Designing a minibinder against a Lutibacter TonB-dependent receptor

The surface this binder covers is made mostly of loops, with some neighboring strand residues. It presents aromatic and aliphatic side chains, exposed backbone groups and a cluster of acidic residues. It belongs to a TonB-dependent receptor from Lutibacter, and the sequence used here may represent just one domain of that protein.

Target sequence: MKLKLLFFLTIITLSANSQNFKVGSFFTETIKNGIVQGIVLDGELEKTPLVFAKITVKELAKSINTNTEGAYKLKLKPGTYTLLFDFIGYDTKKVVNVVVKNNTKTNLNQTLKASTINGNFSITSLN

Starting binder, 78 residues: SEEAILAEIEKYERLMALTRILMGEVVEAARRAAGQEEEEDEELSSAAGGISAEQILSALQARVNMYRSRVEEYRALL

Predicted complex (target, then binder):
């Protein structure tokens, strides 16, 4: 019984060490995802997070939603991306040339404004 | 001016209606996730499913209430 317990512990440590020894990141760590993260805020109700706003990565045709704090997190391979920020009834915010580098973090906050009635209607345009 | 106040009221009333439509979409997405849980693997889905959707819906309802409060404030100025 004691020998089997010792043997079992030895096997566990060897498996863990084998995985660590096989980690190619020591020699060829080149391709890691970068992170783009931030908060989406409401320009109409100041400092209010936009819950369930949609962020689309145009090049991947993929999207995610913000959480209840207006937060989002994208894990992307290195490259240059265009992000579209959408919320129902609000103008789309397009952010071009978002560069993601190997194993980096980018903070990108956005504030969205409600669309005006019939397009570009605003108080200033009444002049 | 009265025209500016009426425009703000119309904007927030439109945002309320659109936000309620979004809430309907969240409900539909949650129903699809719950149906999937019943058919397949509840362990993988139970951590994220209905609780997350309920929190989103509560936050969207709070948003509707804030829009309504704005409408009431502007109507009081007329």
């Amino acid at each position: 019984m004691k020998l089997k317990l010792l043997f079992f512990l030895t096997i566990i440590t060897l498996s863990a060490n084998s995985q660590n020894f096989k980690v190619g990141s020591f020699f060829t760590e080149t391709i890691k995802n970068g992170i783009v993260q931030g908060i989406v805020l409401d320009g109409e109700l100041e400092k209010t997070p936009l819950v369930f706003a949609k962020i689309t990565v145009k090049e991947l045709a993929k999207s995610i939603n913000t959480n209840t704090e207006g937060a989002y997190k994208l894990k992307l391979k290195p490259g240059t991306y265009t992000l579209l920020f959408d919320f129902i009834g609000y103008d789309t915010k397009k952010v071009v040339n978002v560069v993601v580098k190997n194993n980096t973090k980018t903070n990108l906050n956005q504030t969205l404004k409600a669309s005006t009635i019939n397009g570009n209607f605003s108080i200033t345009s009444l002049n | 001016s009265e025209e500016a106040i009426l425009a703000e009221i119309e904007k927030y009333e439109r945002l309320m209606a659109l936000t309620r439509i979004l809430m309907g979409e969240v409900v539909e997405a949650a129903r699809r996730a719950a149906g999937q849980e019943e058919e397949e693997d509840e362990e993988l889905s139970s951590a994220a499913g209905g609780i997350s959707a309920e929190q989103i819906l509560s936050a969207l309802q709070a948003r509707v209430n804030m829009y309504r409060s704005r409408v009431e404030e502007y109507r009081a100025l007329l």

The binder has two helices joined by a long loop. At the start, helix 1 lies against the target's Phe52, Ile88, Gly89, Tyr90 and Ala114, with polar links to Glu44 and Ser115. Helix 2 meets target residues including Asp42, Leu45, Val51, Phe52 and Phe87. All structures here are models, and every effect on binding is an estimate drawn from them that no experiment has tested. Each round makes a substitution in the binder and compares the result with the running best, which is initially the starting design.

Round 1. Arg63→Val replaces a helix 2 residue that forms a salt bridge with the target's Asp42, hydrogen-bonds to the backbone of Pro49 and rests against Phe87. Predicted binding is essentially unchanged, and the starting design stays the running best. Valine only grazes the target's Asp42 and Leu45. However, binder Tyr67 now hydrogen-bonds to Asp42 and binder Leu60 settles against target Val51, which may offset the loss of the arginine.

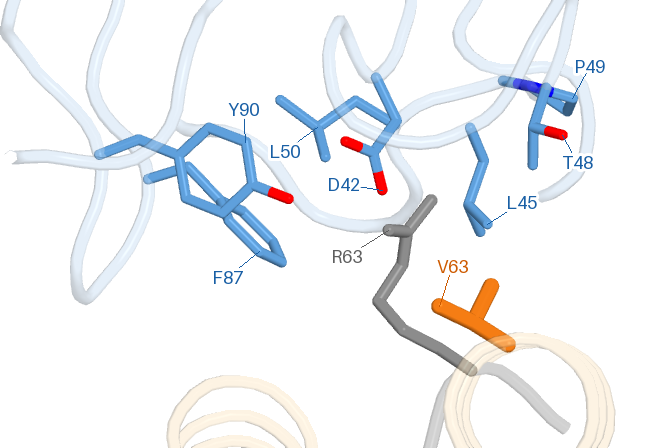
Arg63→Val near the target's Asp42, Leu45, Pro49 and Phe87, with the old side chain in gray, the new one in orange and target residues in blue. Only one of the repeated predictions is pictured each time, with dashes for its possible hydrogen bonds; the text follows the consensus of the predictions, so the two can differ.

Round 2. Leu18→Asp puts a negative charge in helix 1, where leucine lies against the target's Ile88. The substitution is predicted to boost binding, and it is carried forward in the new running best. Aspartate still touches Ile88, and binder Ile21 now reaches that residue too. The shorter side chain may let the helix settle more closely, although the contacts do not show any role for the charge itself.

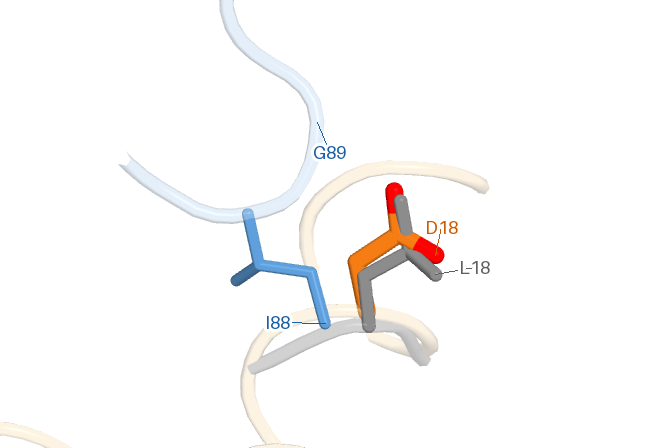
Leu18→Asp beside the target's Ile88 and Gly89.

Round 3. Arg63→Ala trims to a methyl group the side chain that engages the target's Asp42, Pro49 and Phe87. The variant scores far below the running best. Alanine merely brushes target Leu45, and Tyr67 does not gain the bond to Asp42 seen in round 1. Losing the arginine may be tolerable only when other contacts compensate. The comparison is imperfect, since valine was tried before Asp18 was present.

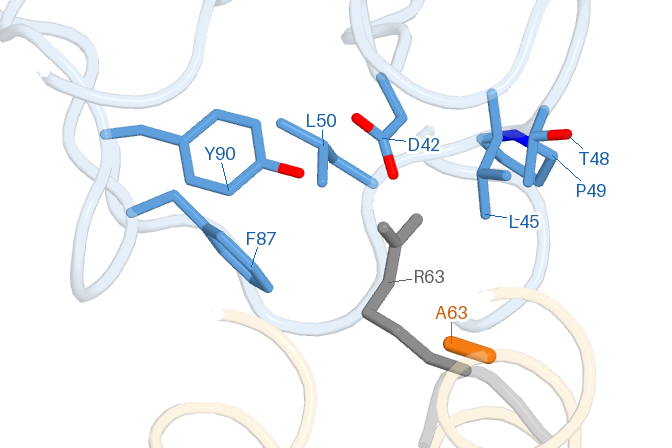
Arg63→Ala with the target's Asp42, Leu45, Pro49 and Phe87.

Round 4. Arg14→Asn shortens a helix 1 residue that hydrogen-bonds to the backbone of the target's Gly89 and Ser115. This is expected to reduce affinity, so arginine stays. Asparagine makes no lasting contact with the target, and a salt bridge between binder Arg70 and target Glu46 also disappears. Although asparagine can donate hydrogen bonds, it probably lacks the reach to do so here.

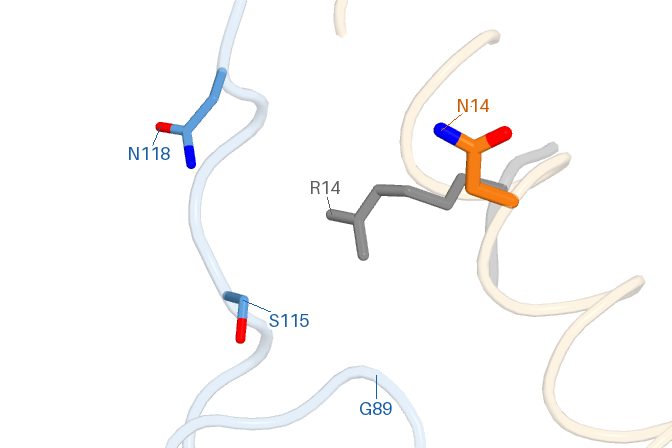
Arg14→Asn near the target's Gly89, Ser115 and Asn118.

Round 5. Leu22→Glu changes a helix 1 residue nestled among the target's Phe52, Phe87 and Ile88. The result is a large predicted loss. Glutamate keeps only Phe52, and new contacts elsewhere, including a salt bridge from binder Glu43 to target Lys77, do not make up the difference. Position 22 is probably more enclosed than position 18, so a carboxylate here would give up water without finding a polar partner.

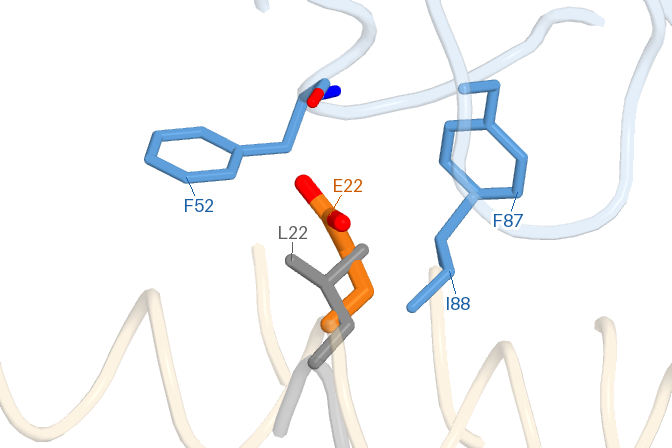
Leu22→Glu among the target's Phe52, Phe87 and Ile88.

Round 6. Ile21→Leu swaps one isomer for another at a helix 1 position that touches the target's Ile88. The variant is a poorer predicted binder and is set aside. Leucine has no consistent contact with the target. The two side chains are alike in size and hydrophobicity, so the likely cause is shape, with isoleucine's branch near the backbone better placed to meet Ile88.

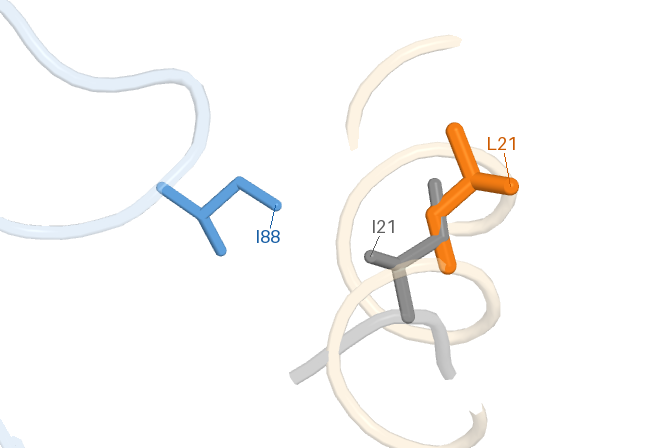
Ile21→Leu next to the target's Ile88.

Round 7. Val26→Thr exchanges a methyl group for a hydroxyl in helix 1, where valine sits against the target's Phe52. It is predicted to diminish binding sharply. Threonine fails to hold the contact with Phe52, and the bridge from binder Arg70 to target Glu46 is lost as well. Because the shape hardly changes, the result suggests that this aromatic ring favors a nonpolar neighbor.

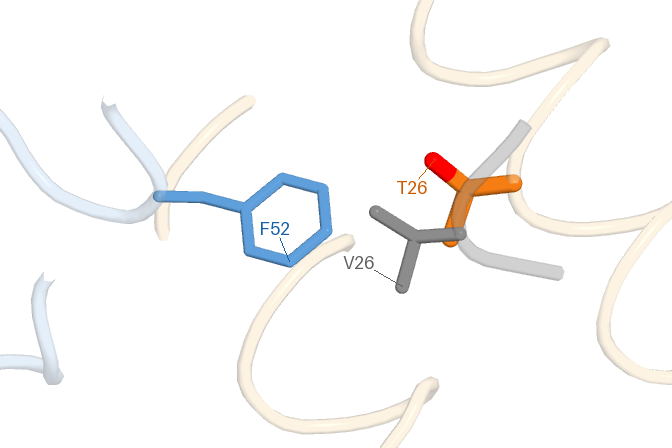
Val26→Thr facing the target's Phe52.

Round 8. Ala59→Val enlarges a small helix 2 residue that lies on the target's Val51. Affinity is expected to fall steeply, and alanine is kept. Valine still touches Val51, and binder Ile56 joins it, but binder Arg70 no longer rests on target Leu45. The added bulk may nudge the helix out of its close fit, and valine is also less suited to a helix than alanine.

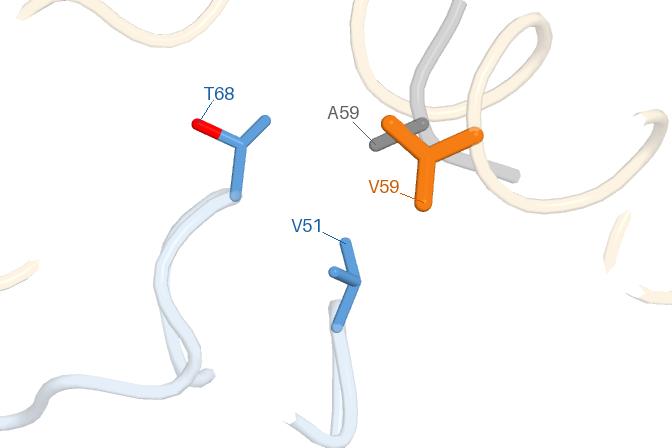
Ala59→Val with the target's Val51 and Thr68.

Round 9. Val26→Asn places an amide at the helix 1 position where valine meets the target's Phe52. This design scores below the running best, though by less than the threonine variant. Asparagine stays in touch with Phe52, and binder Ala59 picks up target Thr68. Keeping contact with the ring may soften the loss, but both polar replacements point to a preference for a hydrophobic side chain.

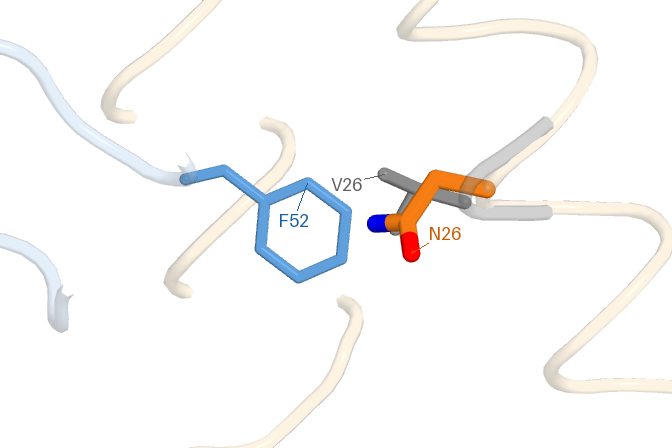
Val26→Asn beside the target's Phe52.

Round 10. Met66→Phe introduces an aromatic ring in helix 2, where methionine leans on the target's Leu45. The variant is a much poorer predicted binder. Phenylalanine still meets Leu45, but the binder shifts on the target, and binder Arg70 loses its backbone hydrogen bond to Glu44, its contact with Leu45 and its salt bridge to Glu46. The rigid ring probably cannot fit without displacing this part of the helix.

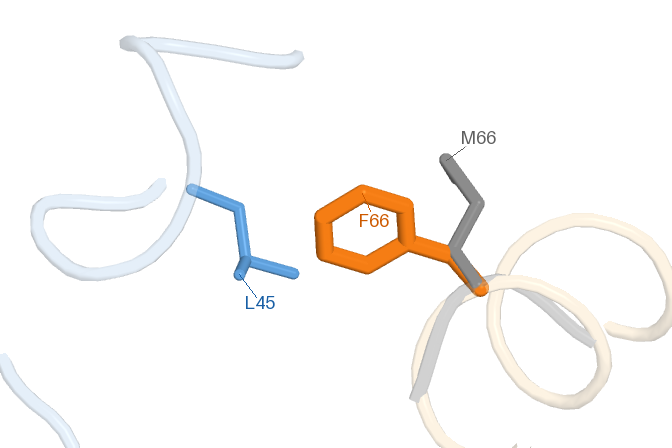
Met66→Phe at the target's Leu45, with the earlier binder superimposed on the new pose.

Round 11. Met66→Ile offers a branched aliphatic side chain in place of the methionine that touches the target's Leu45. A large predicted loss follows, so methionine remains. Isoleucine keeps the Leu45 contact, yet binder Arg70 again comes away from that residue. Taken with round 10, this suggests that hydrophobicity is not enough: a flexible, unbranched chain seems to let positions 66 and 70 share Leu45.

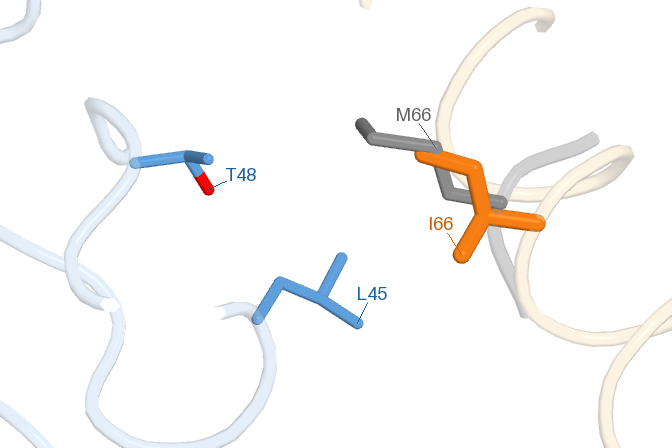
Met66→Ile near the target's Leu45 and Thr48.

Round 12. Leu15→Ser puts a small polar residue in helix 1, where leucine covers the target's Gly89, Tyr90 and Ala114. This is expected to reduce affinity greatly. Serine only skims Tyr90 and Ala114, and the binder moves to a different position on the target. Leucine probably serves as a hydrophobic anchor that sets the placement of this helix.

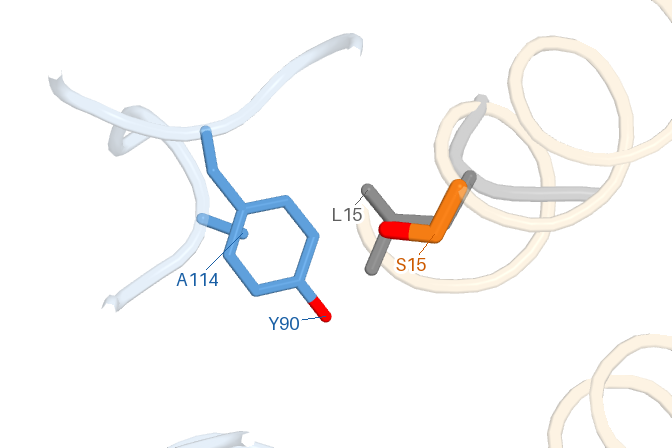
Leu15→Ser by the target's Tyr90 and Ala114, with the earlier binder overlaid on the new pose.

Round 13. Ala48→Val alters a residue in the binder's loop that makes only glancing contact with the target's Asn65. The variant scores about level with the running best and is not adopted. Valine lies against target Phe52 instead. The flexible loop may accommodate either residue, and a new hydrophobic contact does not necessarily bring a predicted gain.

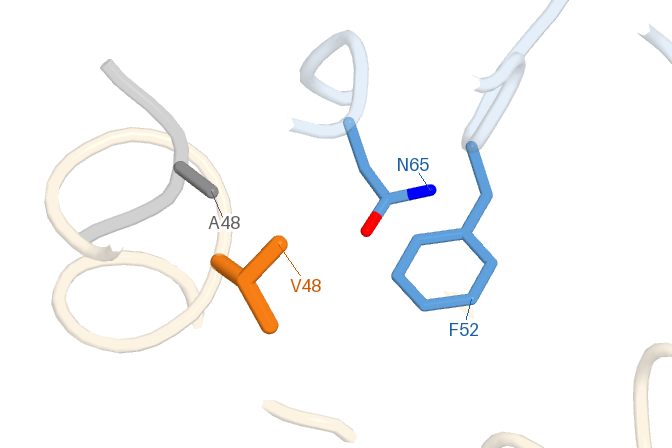
Ala48→Val with the target's Phe52 and Asn65.

Round 14. Thr19→Ser removes a methyl group from a helix 1 residue that lightly touches the target's Ile88. The design scores far below the running best. Serine has no persistent target contact, and the bridge from binder Arg70 to target Glu46 is lost, while binder Arg14 gains target Ile117. These small differences do not readily explain so large a drop.

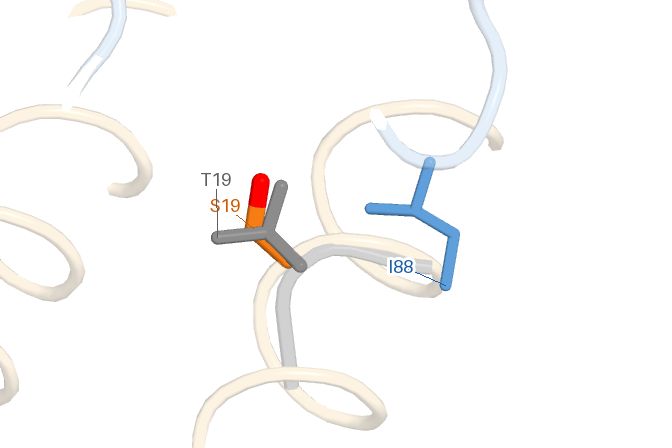
Thr19→Ser near the target's Ile88.

Round 15. Leu60→Phe enlarges a helix 2 residue that just reaches the target's Val51 and Phe87. Binding is predicted to diminish greatly, and leucine is retained. The new ring lies against target Phe52 and Phe87, but helix 1 loses contacts: binder Leu22 leaves Phe52, Ile21 leaves Ile88, and Arg14 lets go of the Ser115 backbone. Phenylalanine appears to gain its own contacts by crowding the other helix away.

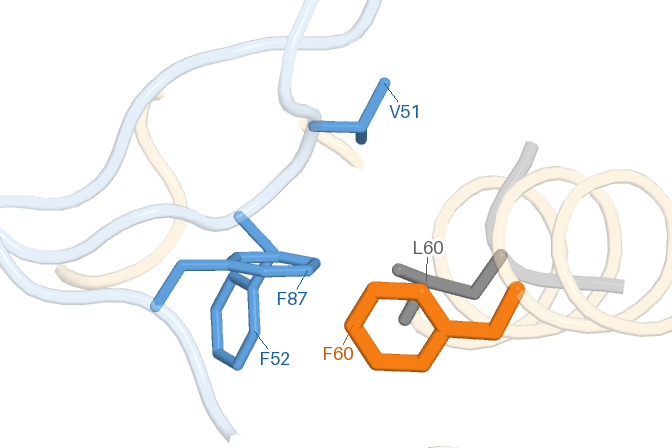
Leu60→Phe among the target's Val51, Phe52 and Phe87.

Round 16. Ile51→Glu places a carboxylate in the binder's loop, where isoleucine rests against the target's Asn67. The variant is a better predicted binder and becomes the running best. Glutamate keeps Asn67, adds target Thr68, and hydrogen-bonds to both the backbone and the side chain of that threonine. Binder Ala59 also gains Thr68, binder Leu60 settles on target Val51, and binder Glu43 pairs with target Lys77, although the Arg70 bridge to target Glu46 is lost. A hydrogen-bond acceptor probably suits this polar patch better than a hydrocarbon and may help hold the loop in place.

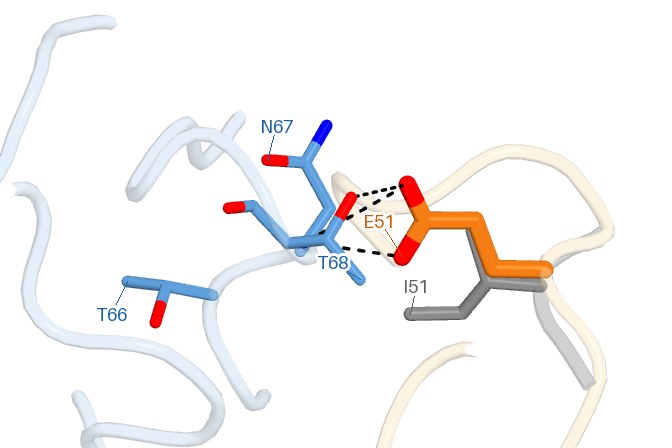
Ile51→Glu alongside the target's Thr66, Asn67 and Thr68.

The best design overall carries Leu18→Asp/Ile51→Glu. It is a much better predicted binder than the starting design, and its interface is modeled with confidence.

Final binder: SEEAILAEIEKYERLMADTRILMGEVVEAARRAAGQEEEEDEELSSAAGGESAEQILSALQARVNMYRSRVEEYRALL

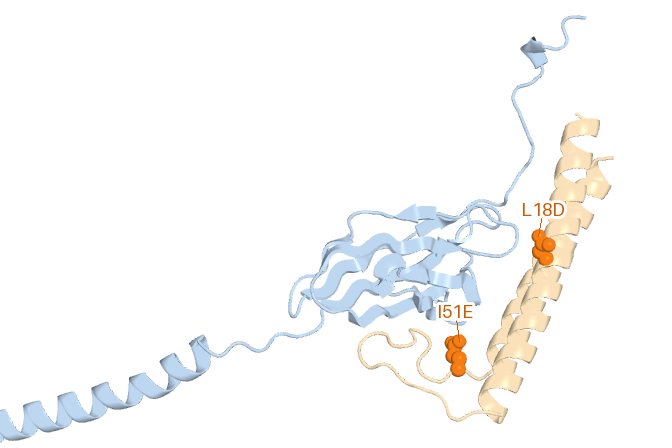
The final complex, with the target in pale blue, the binder in pale orange and the side chains of Asp18 and Glu51 as orange spheres.

For this target, the predictions favor a closely fitted hydrophobic center with polar contacts around it. Binder Leu15 covers target Gly89, Tyr90 and Ala114, while Ile21, Leu22 and Val26 cover the patch formed by target Phe52, Phe87 and Ile88. On helix 2, the models prefer a small alanine at 59 and leucine at 60 against target Val51, and flexible methionine at 66 against target Leu45.

Among the binder's polar positions, the predictions favor a long hydrogen-bond donor, Arg14, for the target's Ser115 backbone, and an acceptor, Glu51, for target Thr68. Aspartate is preferred to leucine at 18, and threonine to serine at 19. Arg63 suits target Asp42 and the Pro49 backbone, although valine was tolerated there in the starting design. The changes to avoid, by these predictions, are polar residues at 15, 22 and 26, leucine at 21, short side chains at 14, alanine at 63, extra bulk at 59 and 60, and rings or branching at 66.